# Antibody Fv variants against Neisseria ClpS

This site on ClpS, the Clp protease adapter protein from Neisseria, posed a mixed chemical problem. Its helices carried nonpolar side chains beside two histidines and several glutamates, while nearby loops offered aspartates and backbone polar groups. An antibody had to cover the greasy surface without leaving buried polar atoms unpaired.

Target sequence: MGHAMTAQHQSDTLLHRLNTLPPKRYGVFLLNDDYTTMEFVVEILTEIFMLGQEQAVAVMLSVHHEGKGLCGTYTRDIAQTKQQQVMQRAKAEGHPLQCIVEEI

Starting Fv: VH: QVQLVQSGAEVKKPGASVKVSCKASGYSFKYSALHWVRQAPGQGLEWMGRIYVHRGTAKYAPRLQDRVTMTRDTSTSTVYMELSSLRSEDTAVYYCARYGSMSLGYWGQGTTVTVSS VL: DVVMTQSPLSLPVTLGQPASISCKSSQSLLFGIDITFLNWFQQRPGQSPRRLIYENSKRASGVPDRFSGSGSGTDFTLKISRVEAEDVGVYYCMQLGPYPITFGQGTRLEIK

Backbone model:
């Protein structure tokens, strides 16, 4: 289910780059809430956003202390897919973690 | 450039309250947080708390939580720290600070609060 | 609360000589296998604190390479390889893992 959607979005993004001007870029951000654990945030960043451990901790600390952290920059469709994956995982594990998409 | 500009010095009597402002610029305020740290004369640094702008919620140092309140005004990109029931030991320079680059990397100029009888 | 304990609290040093400041935490600042929640700050006379070292050993932008941080777990050291006149001030370690964020007492570095 998620596998097929991910492959579709990646293929669409590649074709867009080959045929048009560069698409707009969107940042995917996690927002702090005082309840979501540091460990869960690092897990999200490594598993959904493919960050290395050190980079994931750096982003997690930004979420915890700065209020938000940039997880990655993508085209719109990919950013929205990442956002949904985060929200689904957070809900499934009972965390109030919010994830937003903003044009950069 | 990130800038944090604080309100001016205050002189207060014991038992009063003080409200210090910190106006932020040079970055997106809406989903950010600001920290407050104070320093009594000749003393070290004490973290007082942090407010998340988006939710308007704060976490306070346990030692101060009964007396400190942090608020924000998104229309002016300003956060406030209010300390009540002032004592002489609350005489200090009060700093607002923003997390960046793995640390508290951005600091306001400080606001001196003097509590004297 | 994580207690941060610095030593020495006063450090007179001769220009050009090395300086070393110790910081001990009451609990491990290690996250996972290799990330450490330790920072060092410099506060020059009359100024706001300035970040020197983050993540135990990484120099902040604009910090000279004569400053270095090391240590692990609960024991940390800030070193200045050759002290210069501009290094006068108070140095603080800080942990930013669990709340409340806590600082060491400060080490005042002075030129003899």
């Amino acid at each position: 289910m998620g596998h097929a959607m991910t492959a579709q979005h990646q293929s669409d993004t590649l074709l867009h780059r080959l045929n048009t001007l560069p698409p707009k870029r969107y940042g995917v951000f996690l927002l702090n809430d005082d309840y979501t654990t540091m460990e869960f945030v690092v897990e999200i960043l490594t598993e959904i956003f493919m960050l290395g451990q050190e980079q994931a901790v750096a982003v997690m600390l930004s979420v915890h202390h700065e209020g938000k952290g940039l997880c990655g920059t993508y085209t719109r469709d990919i950013a929205q897919t990442k956002q949904q994956q985060v929200m689904q995982r957070a809900k499934a594990e009972g965390h109030p973690l919010q994830c937003i998409v903003e044009e950069i | 450039q990130v800038q944090l500009v604080q309100s001016g010095a205050e002189v207060k009597k014991p038992g009063a309250s003080v409200k210090v402002s910190c106006k932020a610029s040079g970055y997106s305020f809406k989903y950010s947080a600001l920290h407050w740290v104070r320093q009594a004369p000749g003393q070290g640094l004490e973290w007082m708390g942090r407010i998340y702008v988006h939710r308007g919620t704060a976490k306070y140092a346990p030692r101060l939580q009964d007396r400190v309140t942090m608020t924000r005004d998104t229309s002016t990109s300003t956060v406030y720290m209010e300390l009540s029931s002032l004592r002489s030991e609350d005489t200090a320079v009060y700093y607002c600070a923003r997390y960046g680059s793995m640390s508290l990397g951005y600091w306001g100029q400080g606001t001196t609060v003097t509590v004297s009888s | 609360d994580v207690v941060m304990t610095q030593s020495p609290l006063s450090l007179p040093v001769t220009l050009g000589q090395p300086a070393s400041i110790s910081c001990k935490s009451s609990q491990s600042l290690l996250f996972g296998i290799d990330i450490t929640f330790l920072n060092w700050f410099q506060q020059r006379p009359g100024q706001s604190p300035r970040r020197l070292i983050y993540e135990n050993s990484k120099r902040a932008s604009g910090v000279p390479d004569r400053f270095s941080g090391s240590g692990s777990g609960t024991d940390f050291t800030l070193k200045i390889s050759r002290v210069e006149a501009e290094d006068v001030g108070v140095y603080y370690c800080m942990q930013l893992g669990p709340y409340p964020i806590t600082f060491g007492q400060g080490t005042r570095l002075e030129i003899k």

All structures and outcomes were computed, with each effect judged by a structure prediction model's interface score and nothing measured in a laboratory. Numbering is sequential along each chain and follows no antibody scheme.

In the starting model, the heavy chain faced target N32, D34 and the helix end around H65 and E66. The light chain lay along that helix from target E54 to H65. Each round was compared with the parent sequence, meaning the best design up to that point.

Round 1. The swap was heavy-chain Y52→N in CDR-H2. The tyrosine had rested against target N32, D34 and G67, hydrogen-bonding to N32 and the H64 backbone. The modelled interface improved, and the swap was kept. Asparagine bonded to the target N32 backbone, heavy-chain R50 took over the bond to target H64, and heavy-chain K59 reached target D34. The smaller residue probably gave its neighbours room to engage.

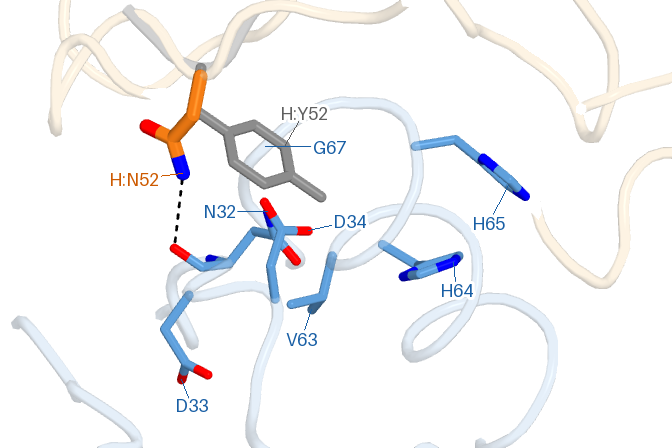
Heavy-chain Y52→N, with the old side chain gray, the new one orange, and target residues including N32, D34 and H64 blue. The close-ups each come from a single predicted structure, whose polar contacts are dashed; the description keeps to bonds found in a majority of the models.

Round 2. Light-chain G97→H added a side chain in CDR-L3, where glycine had only grazed target M38, H64 and H65. Predicted affinity was essentially unchanged, and the parent sequence stayed. Histidine lay against target M38, but the cost of covering its polar ring may have cancelled any benefit.

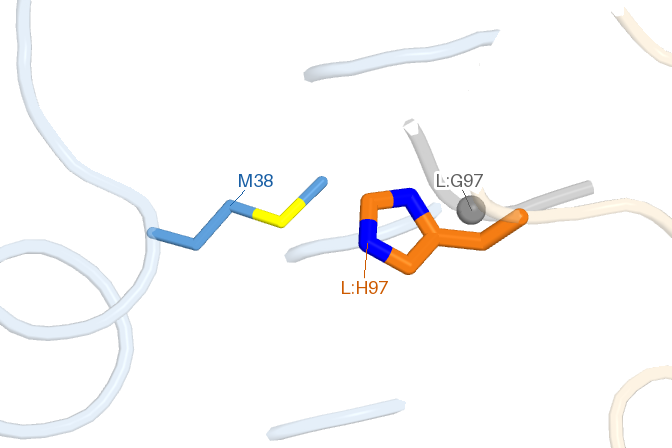
Light-chain G97→H beside target M38.

Round 3. Heavy-chain Y31→M + R98→Y altered two loops. The CDR-H1 tyrosine had covered target L31, K68 and I100, and the CDR-H3 arginine had formed a salt bridge with target E66. The variant was far inferior by the score and was dropped. Methionine missed target I100, while the new tyrosine offered target E66 a neutral hydrogen bond and packing. Losing the charge pair was a plausible cause, but neither swap was tested alone.

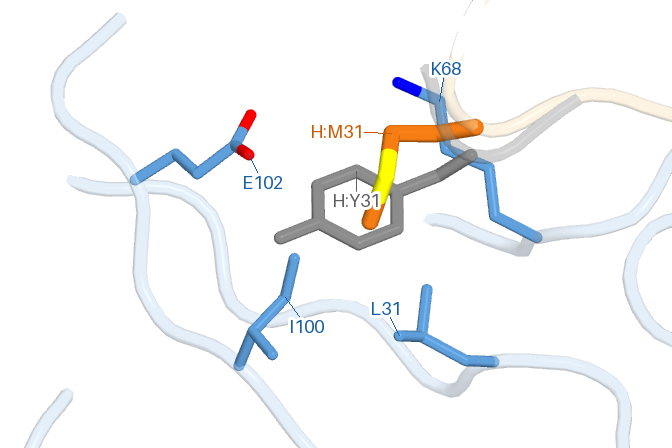
Heavy-chain Y31→M with target L31, K68, I100 and E102.

Round 4. This round combined heavy-chain S101→N + light-chain G97→L. The CDR-H3 serine had made no lasting contact, and the glycine had skimmed target M38, H64 and H65. Predicted affinity was higher, and both swaps entered the parent sequence. Asparagine also found no steady partner, whereas leucine settled against target M38. Nonpolar packing was a likely explanation, although this round could not divide the credit.

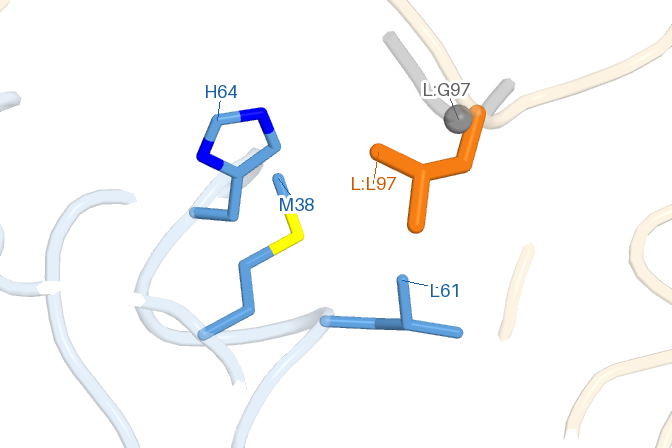
Light-chain G97→L with target M38, L61 and H64.

Round 5. Light-chain I101→L exchanged isomers in CDR-L3, where isoleucine had made marginal contact with target H65. The variant was about level by the score and was not adopted. Leucine's contact was equally faint, suggesting that the position of the branch mattered little.

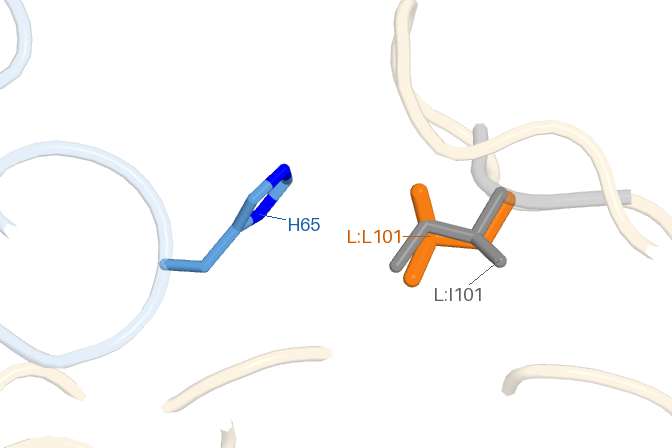
Light-chain I101→L near target H65.

Round 6. The swaps were heavy-chain H54→L + light-chain I35→F. The CDR-H2 histidine had brushed target L31 and Q98, and the CDR-L1 isoleucine had leaned on target E54 and V57. The modelled interface deteriorated, so neither was kept. Leucine remained peripheral and phenylalanine added target Q53, while heavy-chain A33 lost its packing against target E66. The larger ring may have shifted the Fv, but either swap could have been responsible.

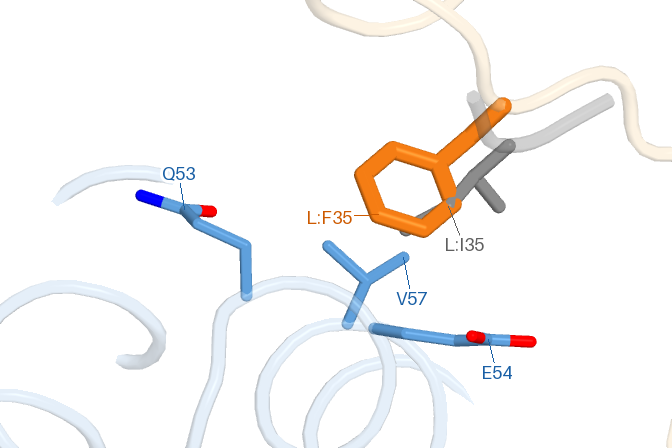
Light-chain I35→F with target Q53, E54 and V57.

Round 7. Heavy-chain H35→L + light-chain Y99→L replaced two rings that touched target H65. The CDR-H1 histidine had hydrogen-bonded to its backbone, while the CDR-L3 tyrosine had bonded to its side chain and to the target H64 backbone. Predicted affinity was far lower, and the pair was rejected. The model could not place the variant reliably, so no new contacts could be read. Leucine side chains cannot supply those hydrogen bonds, which probably mattered, though each swap's share was unknown.

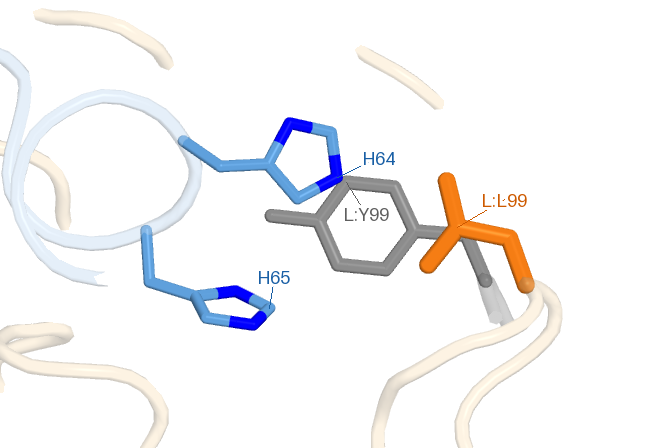
Light-chain Y99→L, overlaid on the parent's pose, with target H64 and H65.

Round 8. Light-chain L97→R put a charge where leucine had lain against target M38. The result was inferior by the score, and leucine stayed. Arginine scarcely met target M38, and heavy-chain H35 lost its packing against target H65. Together with histidine's neutral result, this suggested that the position rewarded nonpolar bulk more than size alone.

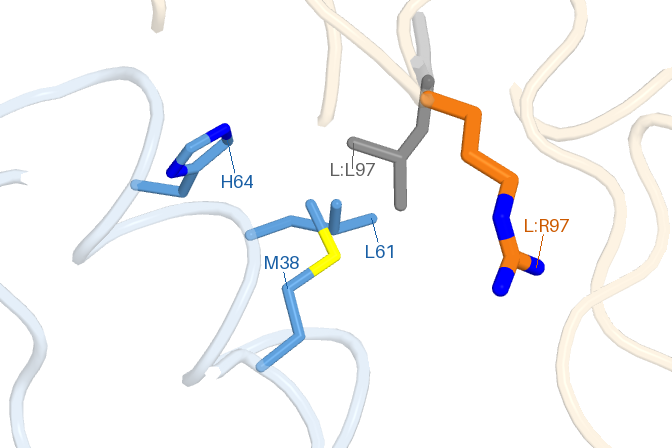
Light-chain L97→R with target M38, L61 and H64.

Round 9. Heavy-chain H35→T shortened the residue that had both touched target H65 and hydrogen-bonded to its backbone. The modelled interface deteriorated sharply, leaving the parent sequence in place. Threonine held no steady contact with the target. Although able to hydrogen-bond, it was probably too short to span the gap, and this single swap pointed to the histidine as important in itself.

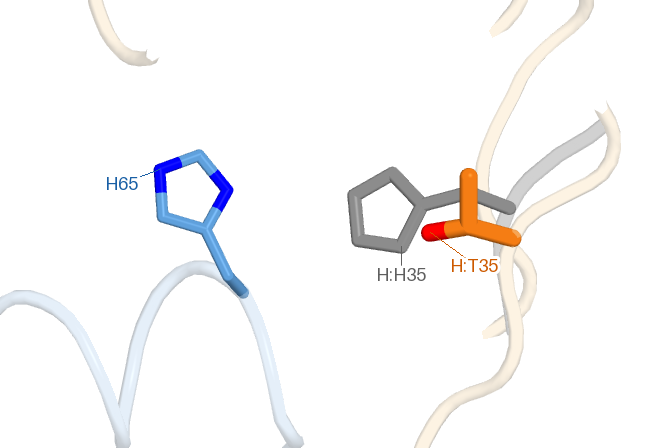
Heavy-chain H35→T beside target H65.

Round 10. Heavy-chain S32→R + light-chain I101→V changed two lightly engaged residues. The CDR-H1 serine had just reached target E66 and G67, and the isoleucine had grazed target H65. The variant was far inferior by the score and was discarded. No dependable binding pose emerged. Arginine may have crowded the end of the target helix, but a contribution from the shorter valine could not be excluded.

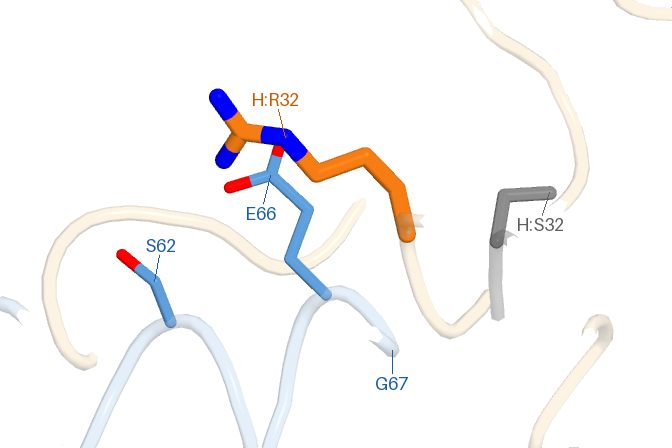
Heavy-chain S32→R, overlaid on the parent's pose, with target S62, E66 and G67.

Round 11. Heavy-chain M102→N placed an amide in CDR-H3, where methionine had covered target A58 and L61. Predicted affinity was higher, and this became the parent sequence. Asparagine only brushed target A58 and S62. Light-chain F37 gained contact with target A58, while heavy-chain Y99 lost target L61. The shorter residue perhaps let the light chain sit closer, since its own contacts did not explain the gain.

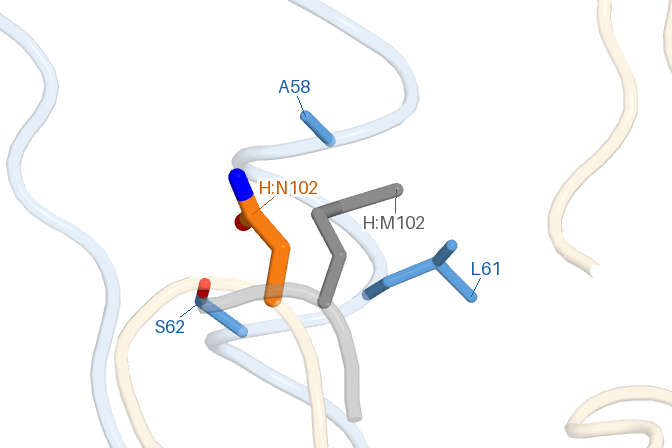
Heavy-chain M102→N with target A58, L61 and S62.

Round 12. Light-chain L97→G restored the starting residue where leucine now touched target M38 and L61. The modelled interface deteriorated, and leucine was retained. Glycine made only glancing contacts with target M38, H64 and H65, and light-chain F37 lost target V57 and A58. With heavy-chain N101 still present, the comparison isolated a benefit from leucine, probably its coverage of the nonpolar patch.

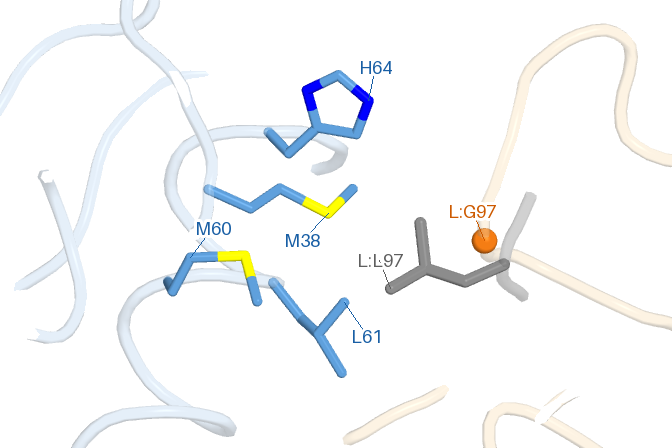
Light-chain L97→G with target M38, M60, L61 and H64.

Round 13. Light-chain L38→V trimmed a CDR-L1 residue that had no consistent target contact. The variant was superior by the score and was carried forward. Valine likewise stayed off the target. Elsewhere, heavy-chain T57 hydrogen-bonded to target D34, light-chain L96 met target L61 and light-chain Y99 met target M38, though other contacts lapsed, including that tyrosine's bond to target H65. The effect was presumably indirect, through repacking beneath the loops.

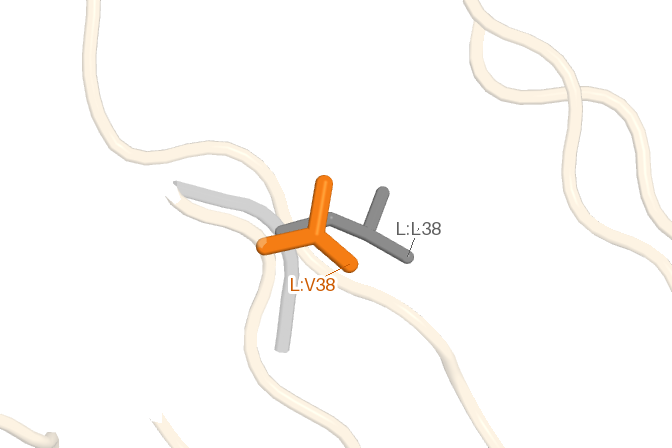
Light-chain L38→V, with no target residue near enough to be drawn.

Round 14. Heavy-chain A33→R enlarged a CDR-H1 residue that had sat against target E66 and shared a backbone-to-backbone hydrogen bond with it. Predicted affinity was much lower, so alanine remained. The model gave no trustworthy arrangement of the complex. Backbone pairing requires close approach, which probably left no room for arginine despite the opposite charge on the glutamate.

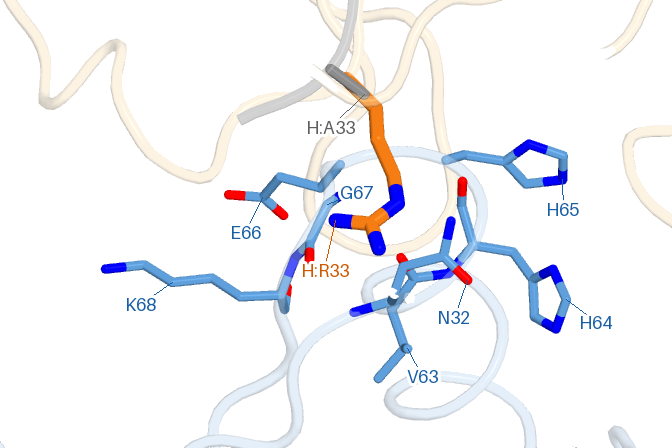
Heavy-chain A33→R, overlaid on the parent's pose, with target N32 and V63 through K68.

Round 15. Heavy-chain N102→M returned methionine to the position where asparagine had lightly touched target A58 and S62. This was inferior by the score, and asparagine stayed. Methionine pressed against target A58, but light-chain F37 lost target E54 and light-chain Y99 traded a hydrogen bond to target H64 for one to target H65. As in round 11, the longer residue seemed to interfere with the seating of the light chain.

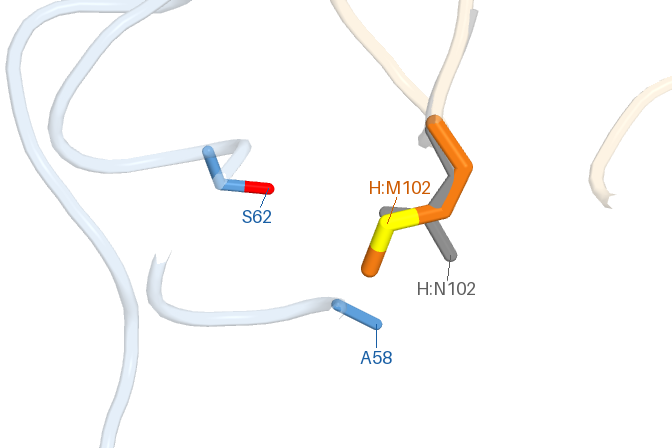
Heavy-chain N102→M with target A58 and S62.

Round 16. Heavy-chain Y99→F + light-chain L96→I made conservative changes in CDR-H3 and CDR-L3. Tyrosine had lain across target S62, H65 and E66, while leucine had touched target L61 and H65 and bonded to the latter through its own backbone. The modelled interface deteriorated, and both swaps were dropped. Phenylalanine lost target S62 and isoleucine lost target L61, while light-chain Y99 lost target M38 and its bond to target H64. Thinner coverage probably outweighed new contacts from heavy-chain N102 and K59, though the swaps were not separated.

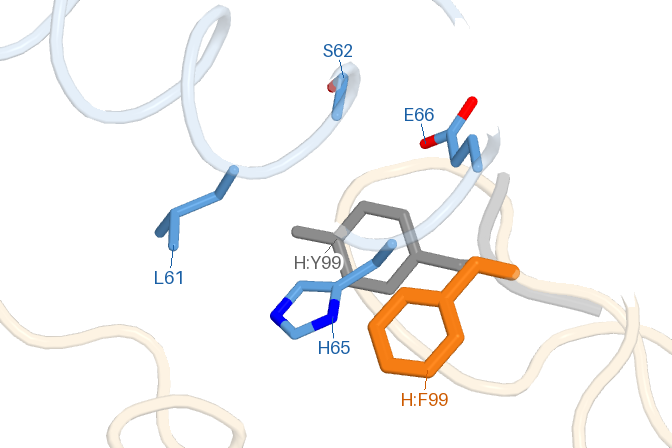
Heavy-chain Y99→F with target L61, S62, H65 and E66.

Round 17. Light-chain F37→Y added a hydroxyl to a CDR-L1 ring that had spanned target E54, V57, A58 and L61. Predicted affinity was lower, and the parent sequence stood. Tyrosine hydrogen-bonded to the target E54 backbone and kept target V57 and L61, but no longer packed against target E54 or A58. The bond apparently did not repay the lost packing and the cost of burying a hydroxyl.

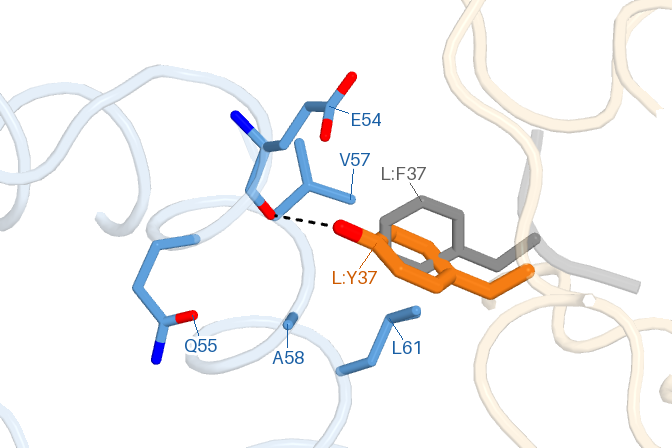
Light-chain F37→Y with target E54, V57, A58 and L61.

The best design came from round 13 and was far superior to the start by the score, with a confidently modelled interface. It carried heavy-chain Y52→N + S101→N + M102→N and light-chain L38→V + G97→L. Of these, only heavy-chain S101→N was never assessed alone.

Final Fv: VH: QVQLVQSGAEVKKPGASVKVSCKASGYSFKYSALHWVRQAPGQGLEWMGRINVHRGTAKYAPRLQDRVTMTRDTSTSTVYMELSSLRSEDTAVYYCARYGNNSLGYWGQGTTVTVSS VL: DVVMTQSPLSLPVTLGQPASISCKSSQSLLFGIDITFVNWFQQRPGQSPRRLIYENSKRASGVPDRFSGSGSGTDFTLKISRVEAEDVGVYYCMQLLPYPITFGQGTRLEIK

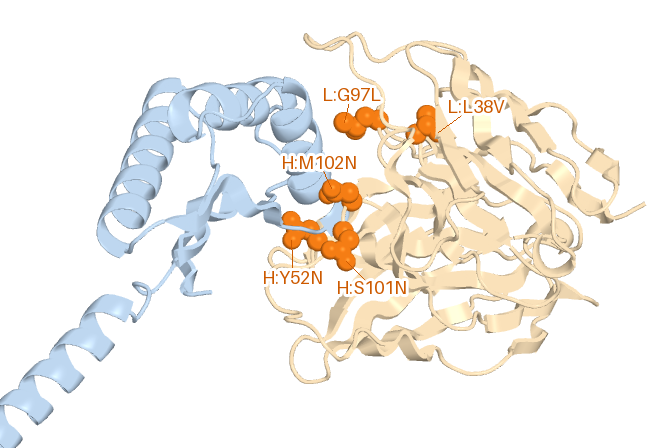
The whole final complex, with the target pale blue, the binder pale orange and side chains that differ from the start as orange spheres.

The predictions favored a binder with a close polar fit around target H64, H65 and E66. Single swaps supported histidine at heavy-chain 35, reaching the target H65 backbone, and a small residue at heavy-chain 33, pairing backbones with target E66. The heavy-chain R98 salt bridge, the tyrosine at position 99 of each chain and light-chain L96 completed this core, though their support came only from paired swaps. Along target N32 to D34, the model preferred asparagine to tyrosine at heavy-chain 52, with heavy-chain R50 and T57 engaging target D34.

Over the nonpolar surface of target M38, V57, A58, M60 and L61, the predictions favored leucine at light-chain 97 and phenylalanine at light-chain 37. They also preferred smaller residues at two supporting positions, asparagine at heavy-chain 102 and valine at light-chain 38, despite little or no direct contact. They argued against crowding CDR-H1 with arginine, removing hydrogen-bond partners of target H65, and bringing a charge or hydroxyl onto the nonpolar surface.